Tuning a nanobody against a Streptomyces acyl carrier protein

The starting design is a 119-residue nanobody set against an acyl carrier protein from Streptomyces. Every structure and binding outcome here is a computed prediction, and none comes from an experiment.

Target sequence: MSEAYDVVAEILTGKFQVPAEQVTPEATLGALELDSLALVEFDLTLQERIGVRFGSDAVTAGTTLAEAADGINTKLAAVDAATSAP

Starting nanobody: QVQLQESGGGLVQAGGSLRLSCAASGTILRFNPVGWYRQAPGKQREWVAGISRSGGTNYADFVKGRFTISRDNAKNTVFLQMNSLKPEDTAVYYCNRIGIDPDVTPGPWGKGTQVTVSS

Modelled complex:
């Protein structure tokens, strides 16, 4: 949870220049003023940084940062389980 | 964009050892399971070993305890210790993060590092 959240926060404060005080687990991407183009760029940045894609179905203006982080962890856990089970 | 850099290959006698390194910039390797792969001339790239986010390891049957994959998350680096090398281990070795389409994707392939085992 916290490591994925840290990546989300780092992308938002760095690439998207969101003030750090606005980045909280309860904030939504819409409240941080990420429009539909910015959400696509966010998804592509996640893919570059950690290989995670949400595509069209998971990240919207109403998604909280905690929910985004949880989604990232869920996707990575699925790959991790496949890697650990012969 | 994402750059994985494999190193540590070389020429070694059969029975010898090499330690390969996989260093990354632009990506954070600790978030992903990472695999080592190899490609010999005329063959398709094949999986050699994998390490999960939590450090669980898995190996192809042909490894038979000769190789050990490990990671140092503080250095953003994954390693492959190769012992008891055989001529059939000769190949270019690659690292990449392991993914399942479409949700988690591998990165682009690097240049690899050549391992040559002479008899």
């Amino acid at each position: 949870m916290s490591e994925a959240y840290d990546v989300v926060a780092e992308i938002l404060t760095g690439k998207f220049q969101v003030p750090a005080e606005q980045v909280t687990p309860e904030a939504t991407l819409g409240a941080l003023e990420l429009d539909s183009l910015a959400l696509v760029e966010f998804d592509l940045t996640l893919q570059e940084r950690i290989g995670v894609r949400f595509g069209s179905d998971a990240v919207t203006a109403g998604t909280t940062l905690a929910e985004a982080a949880d989604g990232i962890n869920t996707k990575l856990a699925a790959v991790d389980a496949a890697t650990s089970a012969p | 964009q994402v750059q994985l850099q494999e190193s540590g290959g070389g020429l070694v006698q059969a029975g010898g050892s090499l330690r390969l390194s996989c260093a990354a910039s632009g990506t954070i390797l600790r978030f992903n399971p990472v695999g080592w792969y190899r490609q010999a001339p005329g063959k398709q790239r094949e999986w050699v070993a994998g390490i999960s986010r939590s450090g669980g390891t898995n190996y192809a049957d042909f490894v038979k305890g000769r190789f050990t994959i490990s990671r140092d998350n503080a250095k953003n680096t994954v390693f492959l210790q190769m012992n008891s090398l055989k001529p059939e281990d000769t190949a270019v070795y690659y690292c990449n993060r392991i993914g399942i389409d479409p949700d988690v994707t591998p990165g682009p392939w690097g240049k690899g590092t050549q391992v040559t085992v002479s008899s």

Residues are numbered sequentially along each chain, without an antibody numbering scheme. The nanobody's first binding loop, CDR1, lays F31 on a mostly hydrophobic patch formed by target E3, A4, V7, I50 and L76. Binder T27, I28 and N32, along with R97 and T105 of CDR3, hydrogen-bond to the target backbone from Q47 to G51, where a helix ends. In CDR2, binder R53 meets target L76 and D80, while V104 of CDR3 rests on target K75, L76 and V79. Each mutant is compared with the template, meaning the best design so far.

1. I28D, P102E and D103W leave computed binding about level. In the template, binder I28 and D103 make backbone hydrogen bonds with target R49 and R53 respectively, D103 forms a salt bridge with target K75, and P102 only grazes the target. Tryptophan cannot keep that salt bridge, but the mutant has no reliable pose to show what replaces it. The starting design remains the template.

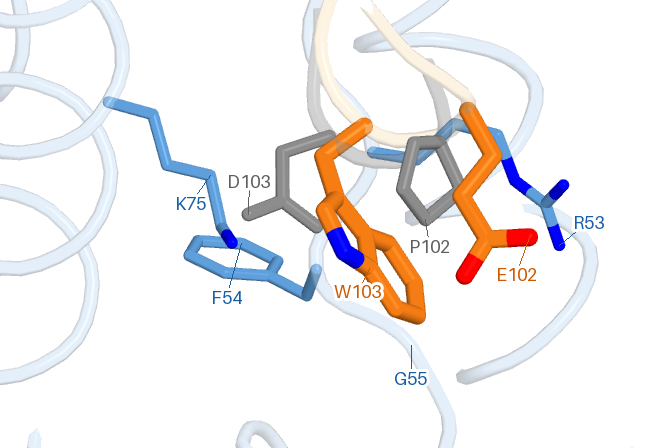
D103W and P102E near target R53 and K75, with old side chains in gray, new ones in orange and target residues in blue. Throughout, dashed lines are the polar contacts of just the one model drawn; only those that persist from model to model count as bonds in the text.

2. With G26A, I28D and P33R, all in CDR1, predicted affinity rises. Binder A26 settles against target E48, D28 keeps the backbone bond to target R49 and adds a salt bridge, and R33 hydrogen-bonds to target T83. Elsewhere, binder R53 gains a salt bridge with target D80, while T27 loses its bond to target R49. Better charge pairing may explain the gain, though no mutation is tested alone. All three are carried forward.

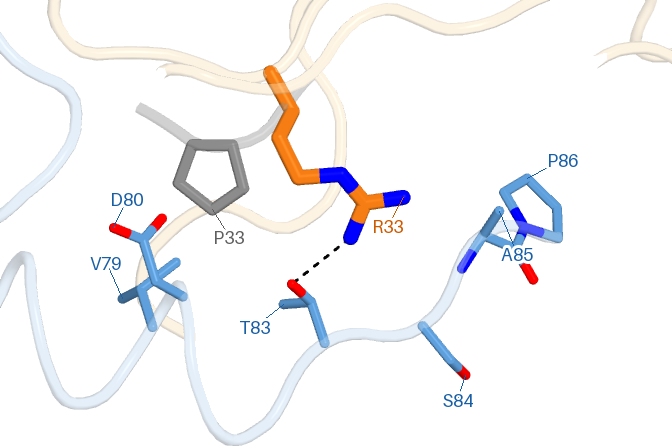
P33R beside target V79, D80 and T83 to P86.

3. S52R, S54Q and I100V come out ahead in the prediction. Neither CDR2 serine has a steady contact, whereas R52 bonds to the backbone of target D80 and Q54 reaches D80 through a backbone hydrogen bond. Binder V100 sits against target V79, and R33 trades its bond to target T83 for the backbone of V79 and A82. A fuller grip on the end of the target's last helix is a plausible cause. This mutant becomes the template.

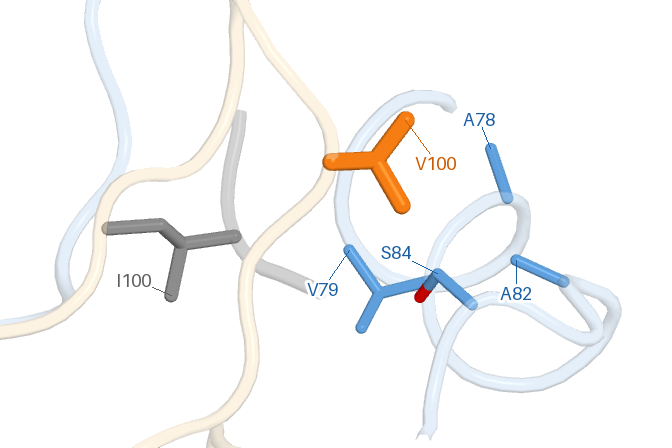
I100V near target A78, V79 and A82, with the earlier binder laid onto the mutant's pose.

4. T27I, F31Q and N32Q send computed binding sharply down. In the template, binder T27 and N32 bond to the backbone of target E48 and I50, and F31 covers target V7, I50 and L76. The mutant cannot be placed reliably. Losing threonine's hydroxyl and putting a polar amide on a hydrophobic patch are both likely costs.

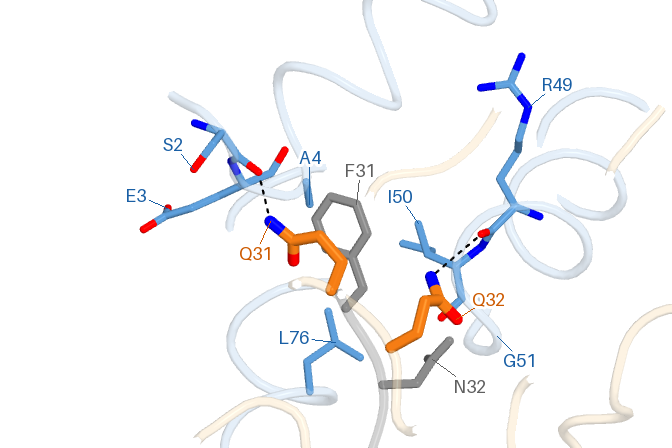
F31Q and N32Q among target E3, A4, I50 and L76.

5. R33N, V104G and T105L are strongly disfavored by the calculation. Asparagine is probably too short to reach the target backbone as R33 does, glycine removes the side chain lying on target K75 and V79, and leucine lacks a hydroxyl to offer target Q47. These are inferences from the template, since the mutant's position is uncertain.

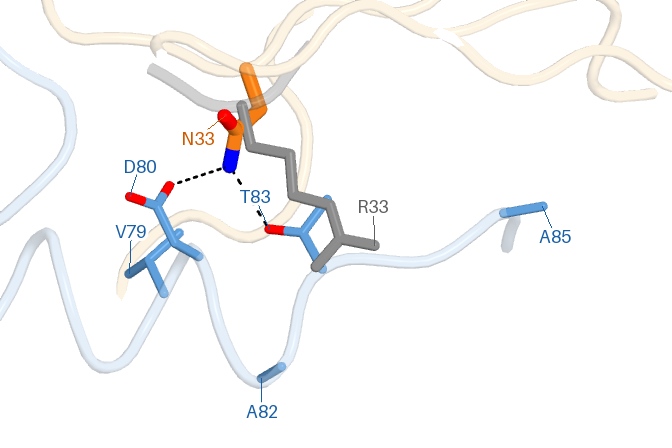
R33N next to target V79, D80 and A82.

6. Predicted affinity falls steeply with D28Y, R52K and I98S. In the template, binder D28 pairs with the backbone of target R49, R52 holds target D80, and I98 only brushes target V79 and S84. No dependable pose emerges. The loss may reflect removing a negative charge near target R49, or lysine's more limited hydrogen bonding compared with arginine.

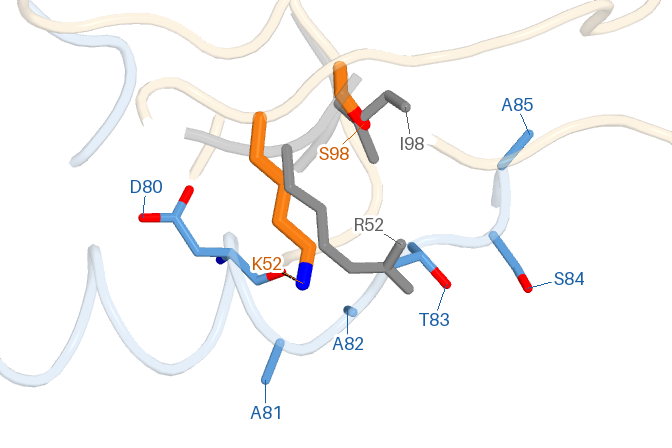
R52K and I98S along target D80 to A85.

7. R33P, R52S and V100I, each a return to the starting residue, come out far behind in the prediction. They remove the arginines that bond to the backbone of target V79, D80 and A82, and enlarge the side chain facing V79. The new contacts are unresolved, but the result fits a role for long hydrogen-bond donors at this helix end.

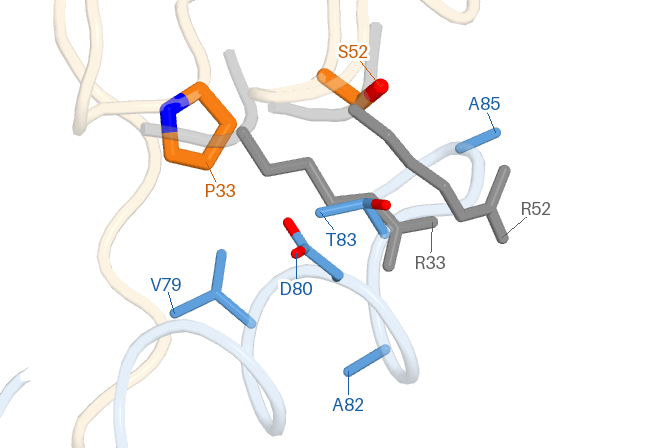
R33P and R52S near target V79, D80, A82 and T83.

8. Under Q54K, R97Y and P102D, computed binding goes far down. The template's R97 bonds to the backbone of target Q47, its Q54 bonds to target D80, and its P102 is marginal. Arginine suits the exposed carbonyl oxygens at a helix end, and tyrosine may be a poor substitute, although the mutant gives no trustworthy structure to check this against.

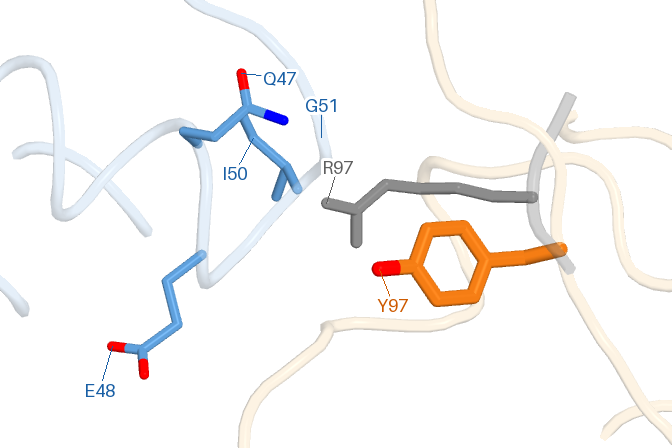
R97Y beside target Q47, E48, I50 and G51.

9. The calculation disfavors R53K, P102V and D103P. In the template, binder R53 lies on target L76 and pairs with D80, while binder D103 pairs with target K75 and bonds to the backbone of target R53. Proline has neither a charge nor a backbone NH, so it could disturb both contacts at position 103. How this mutant sits is unclear.

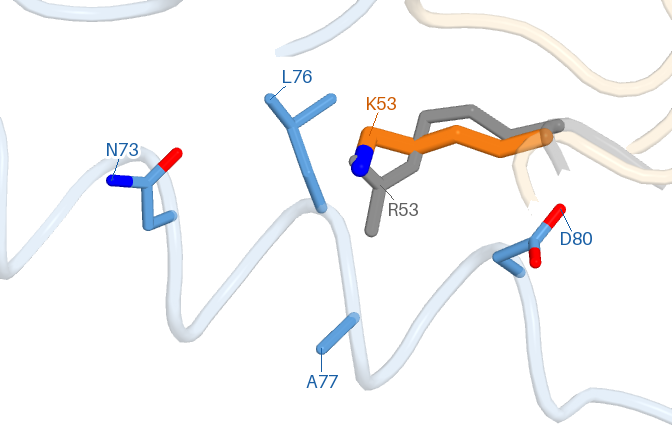
Binder R53K near target L76, A77 and D80.

10. R33P, R52T and P102E lower predicted affinity. Binder P33 now rests on target V79 and T83, and T52 on T83, but the arginines' hydrogen bonds to the target backbone are gone, as is the bond from binder Q54 to target D80. E102 stays peripheral. The new packing apparently does not make up for the lost polar contacts.

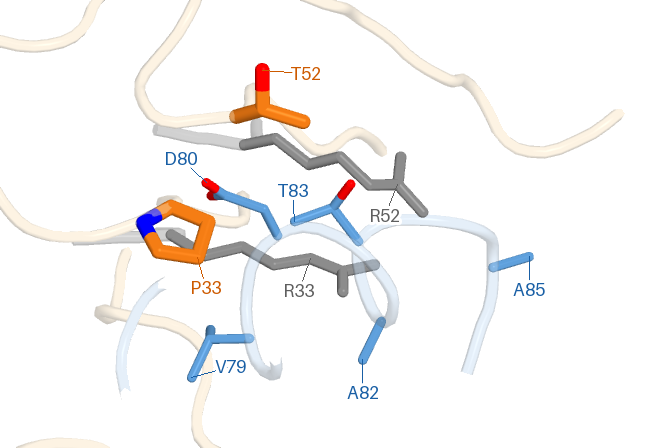
R33P and R52T with target V79, D80, A82 and T83.

11. A26G, D28L and R52T come out behind in the prediction. Binder A26 has only a glancing contact in the template, so the likelier costs are losing the acid near target R49 and shortening the side chain that reaches target D80. Without a settled pose, that remains conjecture.

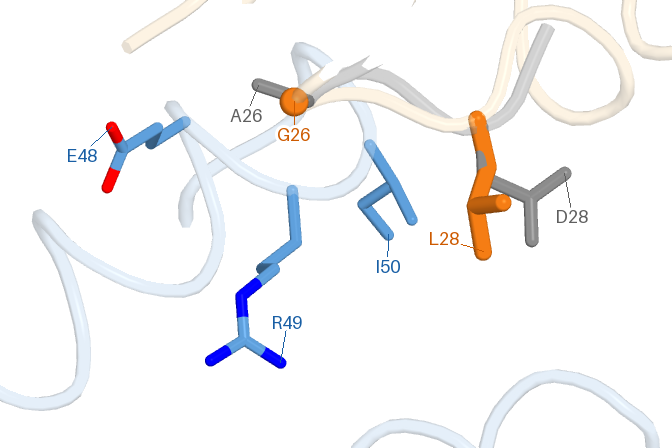
D28L and A26G beside target E48, R49 and I50.

12. With G99K, P102E and D103W, computed binding goes sharply up. Binder W103 gives up the salt bridge to target K75, keeps the backbone bond with target R53, and spreads over target K75, A78 and V79. K99 and E102 hardly meet the target. Binder T27, N32 and R33 gain bonds to the target backbone, while R52 loses its own. Burying hydrophobic helix surface under the tryptophan ring is the most visible explanation. Yet mutant 1 also carries P102E and D103W without a gain, so the benefit seems to depend on K99 or on mutations adopted since. All three mutations join the template.

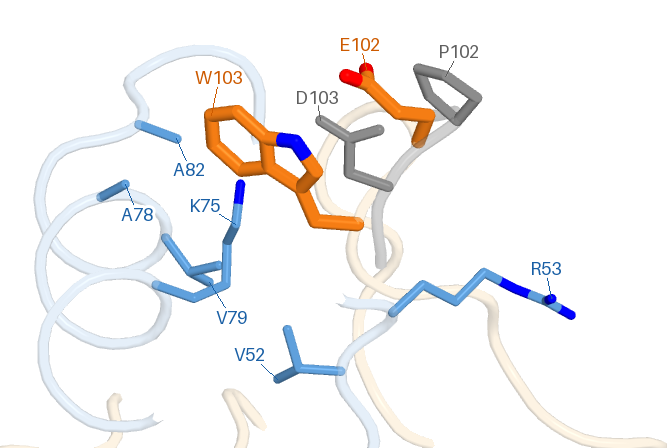
D103W and P102E near target R53, K75, A78 and V79, with the earlier binder laid onto the mutant's pose.

13. R30L, R53H and D101Y bring a large fall in predicted affinity. In the new template, binder R30 lies against target E3, binder R53 forms a salt bridge with target D80, and D101 bonds to target S84. The mutant's placement is unreliable, but taking positive charge away from these acidic target residues probably hurts.

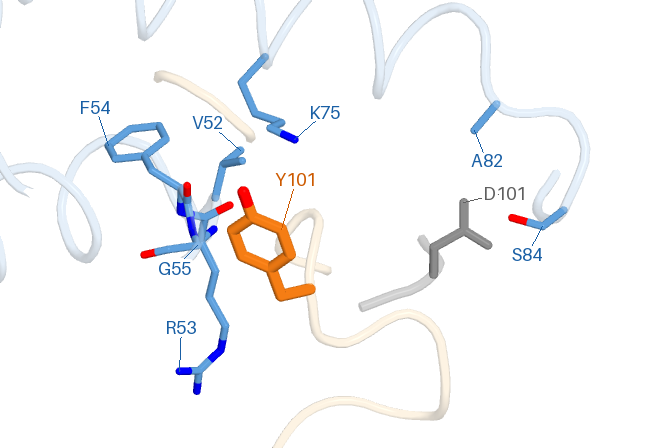
D101Y near target R53, K75 and S84, with the mutant laid onto the template's pose.

14. A26H, F31Y and N58W are heavily disfavored by the calculation. Each enlarges a binder side chain: A26 skims target E48 and R49, F31 fills the hydrophobic patch, and N58 touches target P86. Crowding, or burial of tyrosine's hydroxyl, could be responsible, though no clear pose is available to tell.

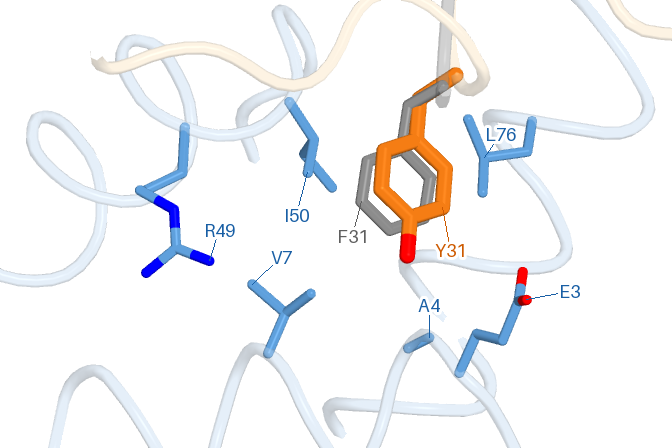
F31Y among target E3, V7, I50 and L76.

15. Computed binding goes down a long way with T27Y, R53N and D101I. The template uses T27 to bond to the backbone of target E48 and R49, its own R53 to pair with target D80, and D101 to bond to target S84. The new arrangement is uncertain, but as in mutant 13, the replacements at binder positions 53 and 101 look ill suited to those polar contacts.

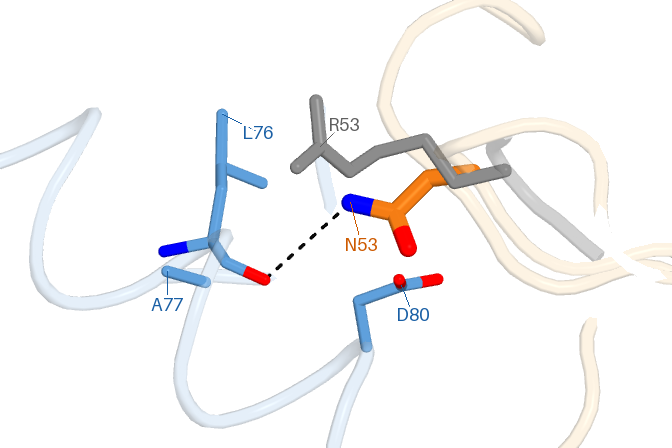
Binder R53N beside target L76, A77 and D80.

16. R33P, Q54S and W103D, all reversions to the start, finish far behind in the prediction. In the template, R33 bonds to the target backbone at V79, D80, A82, A85 and P86, and W103 covers the neighboring helix face, while Q54 now scarcely reaches target D80. The mutant has no well-defined pose, but losing R33 and W103 probably matters most.

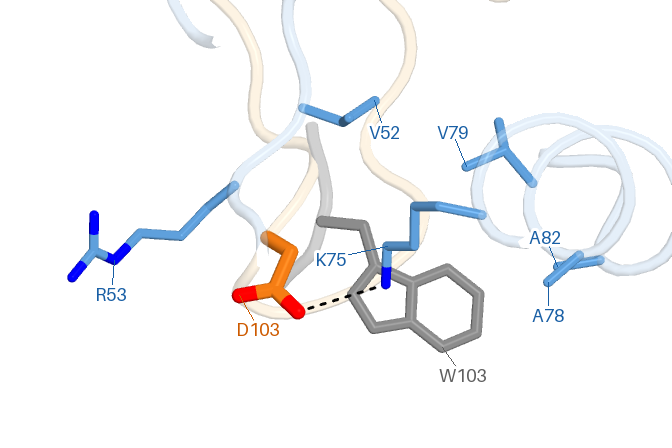
W103D near target R53, K75, A78 and V79.

The best design overall is mutant 12, which carries G26A, I28D, P33R, S52R, S54Q, G99K, I100V, P102E and D103W. Its predicted affinity is far above that of the start, and its interface is modelled with confidence.

Final nanobody: QVQLQESGGGLVQAGGSLRLSCAASATDLRFNRVGWYRQAPGKQREWVAGIRRQGGTNYADFVKGRFTISRDNAKNTVFLQMNSLKPEDTAVYYCNRIKVDEWVTPGPWGKGTQVTVSS

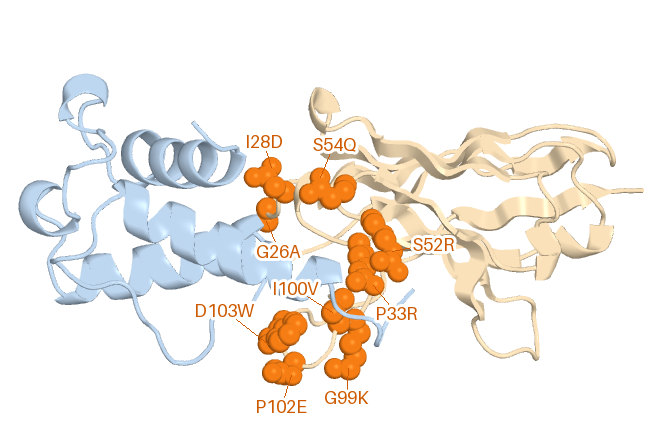
The whole final complex, with the target in pale blue, the binder in pale orange and side chains that differ from the start as orange spheres.

What does this target want from a binder? Since the mutations come in groups, preferences at single positions are inferred. The predictions favor hydrophobic cover in two places: binder F31 on target V7, I50 and L76, and binder W103, V100 and V104 around target V79. They also favor hydrogen-bond donors at the helix ends, with binder T27 and N32 facing the backbone of target E48 to G51, and a long arginine at position 33 reaching into the target's C-terminal tail. Complementary charges complete the interface, pairing binder D28 with target R49 and binder R53 with target D80.

The predictions disfavor mutants that put a more polar residue at binder position 31, proline at 103 or a bulky neutral residue in place of D28, as well as those that replace the binder's arginine at 33, 52 or 53, even where lysine keeps the charge at the latter two.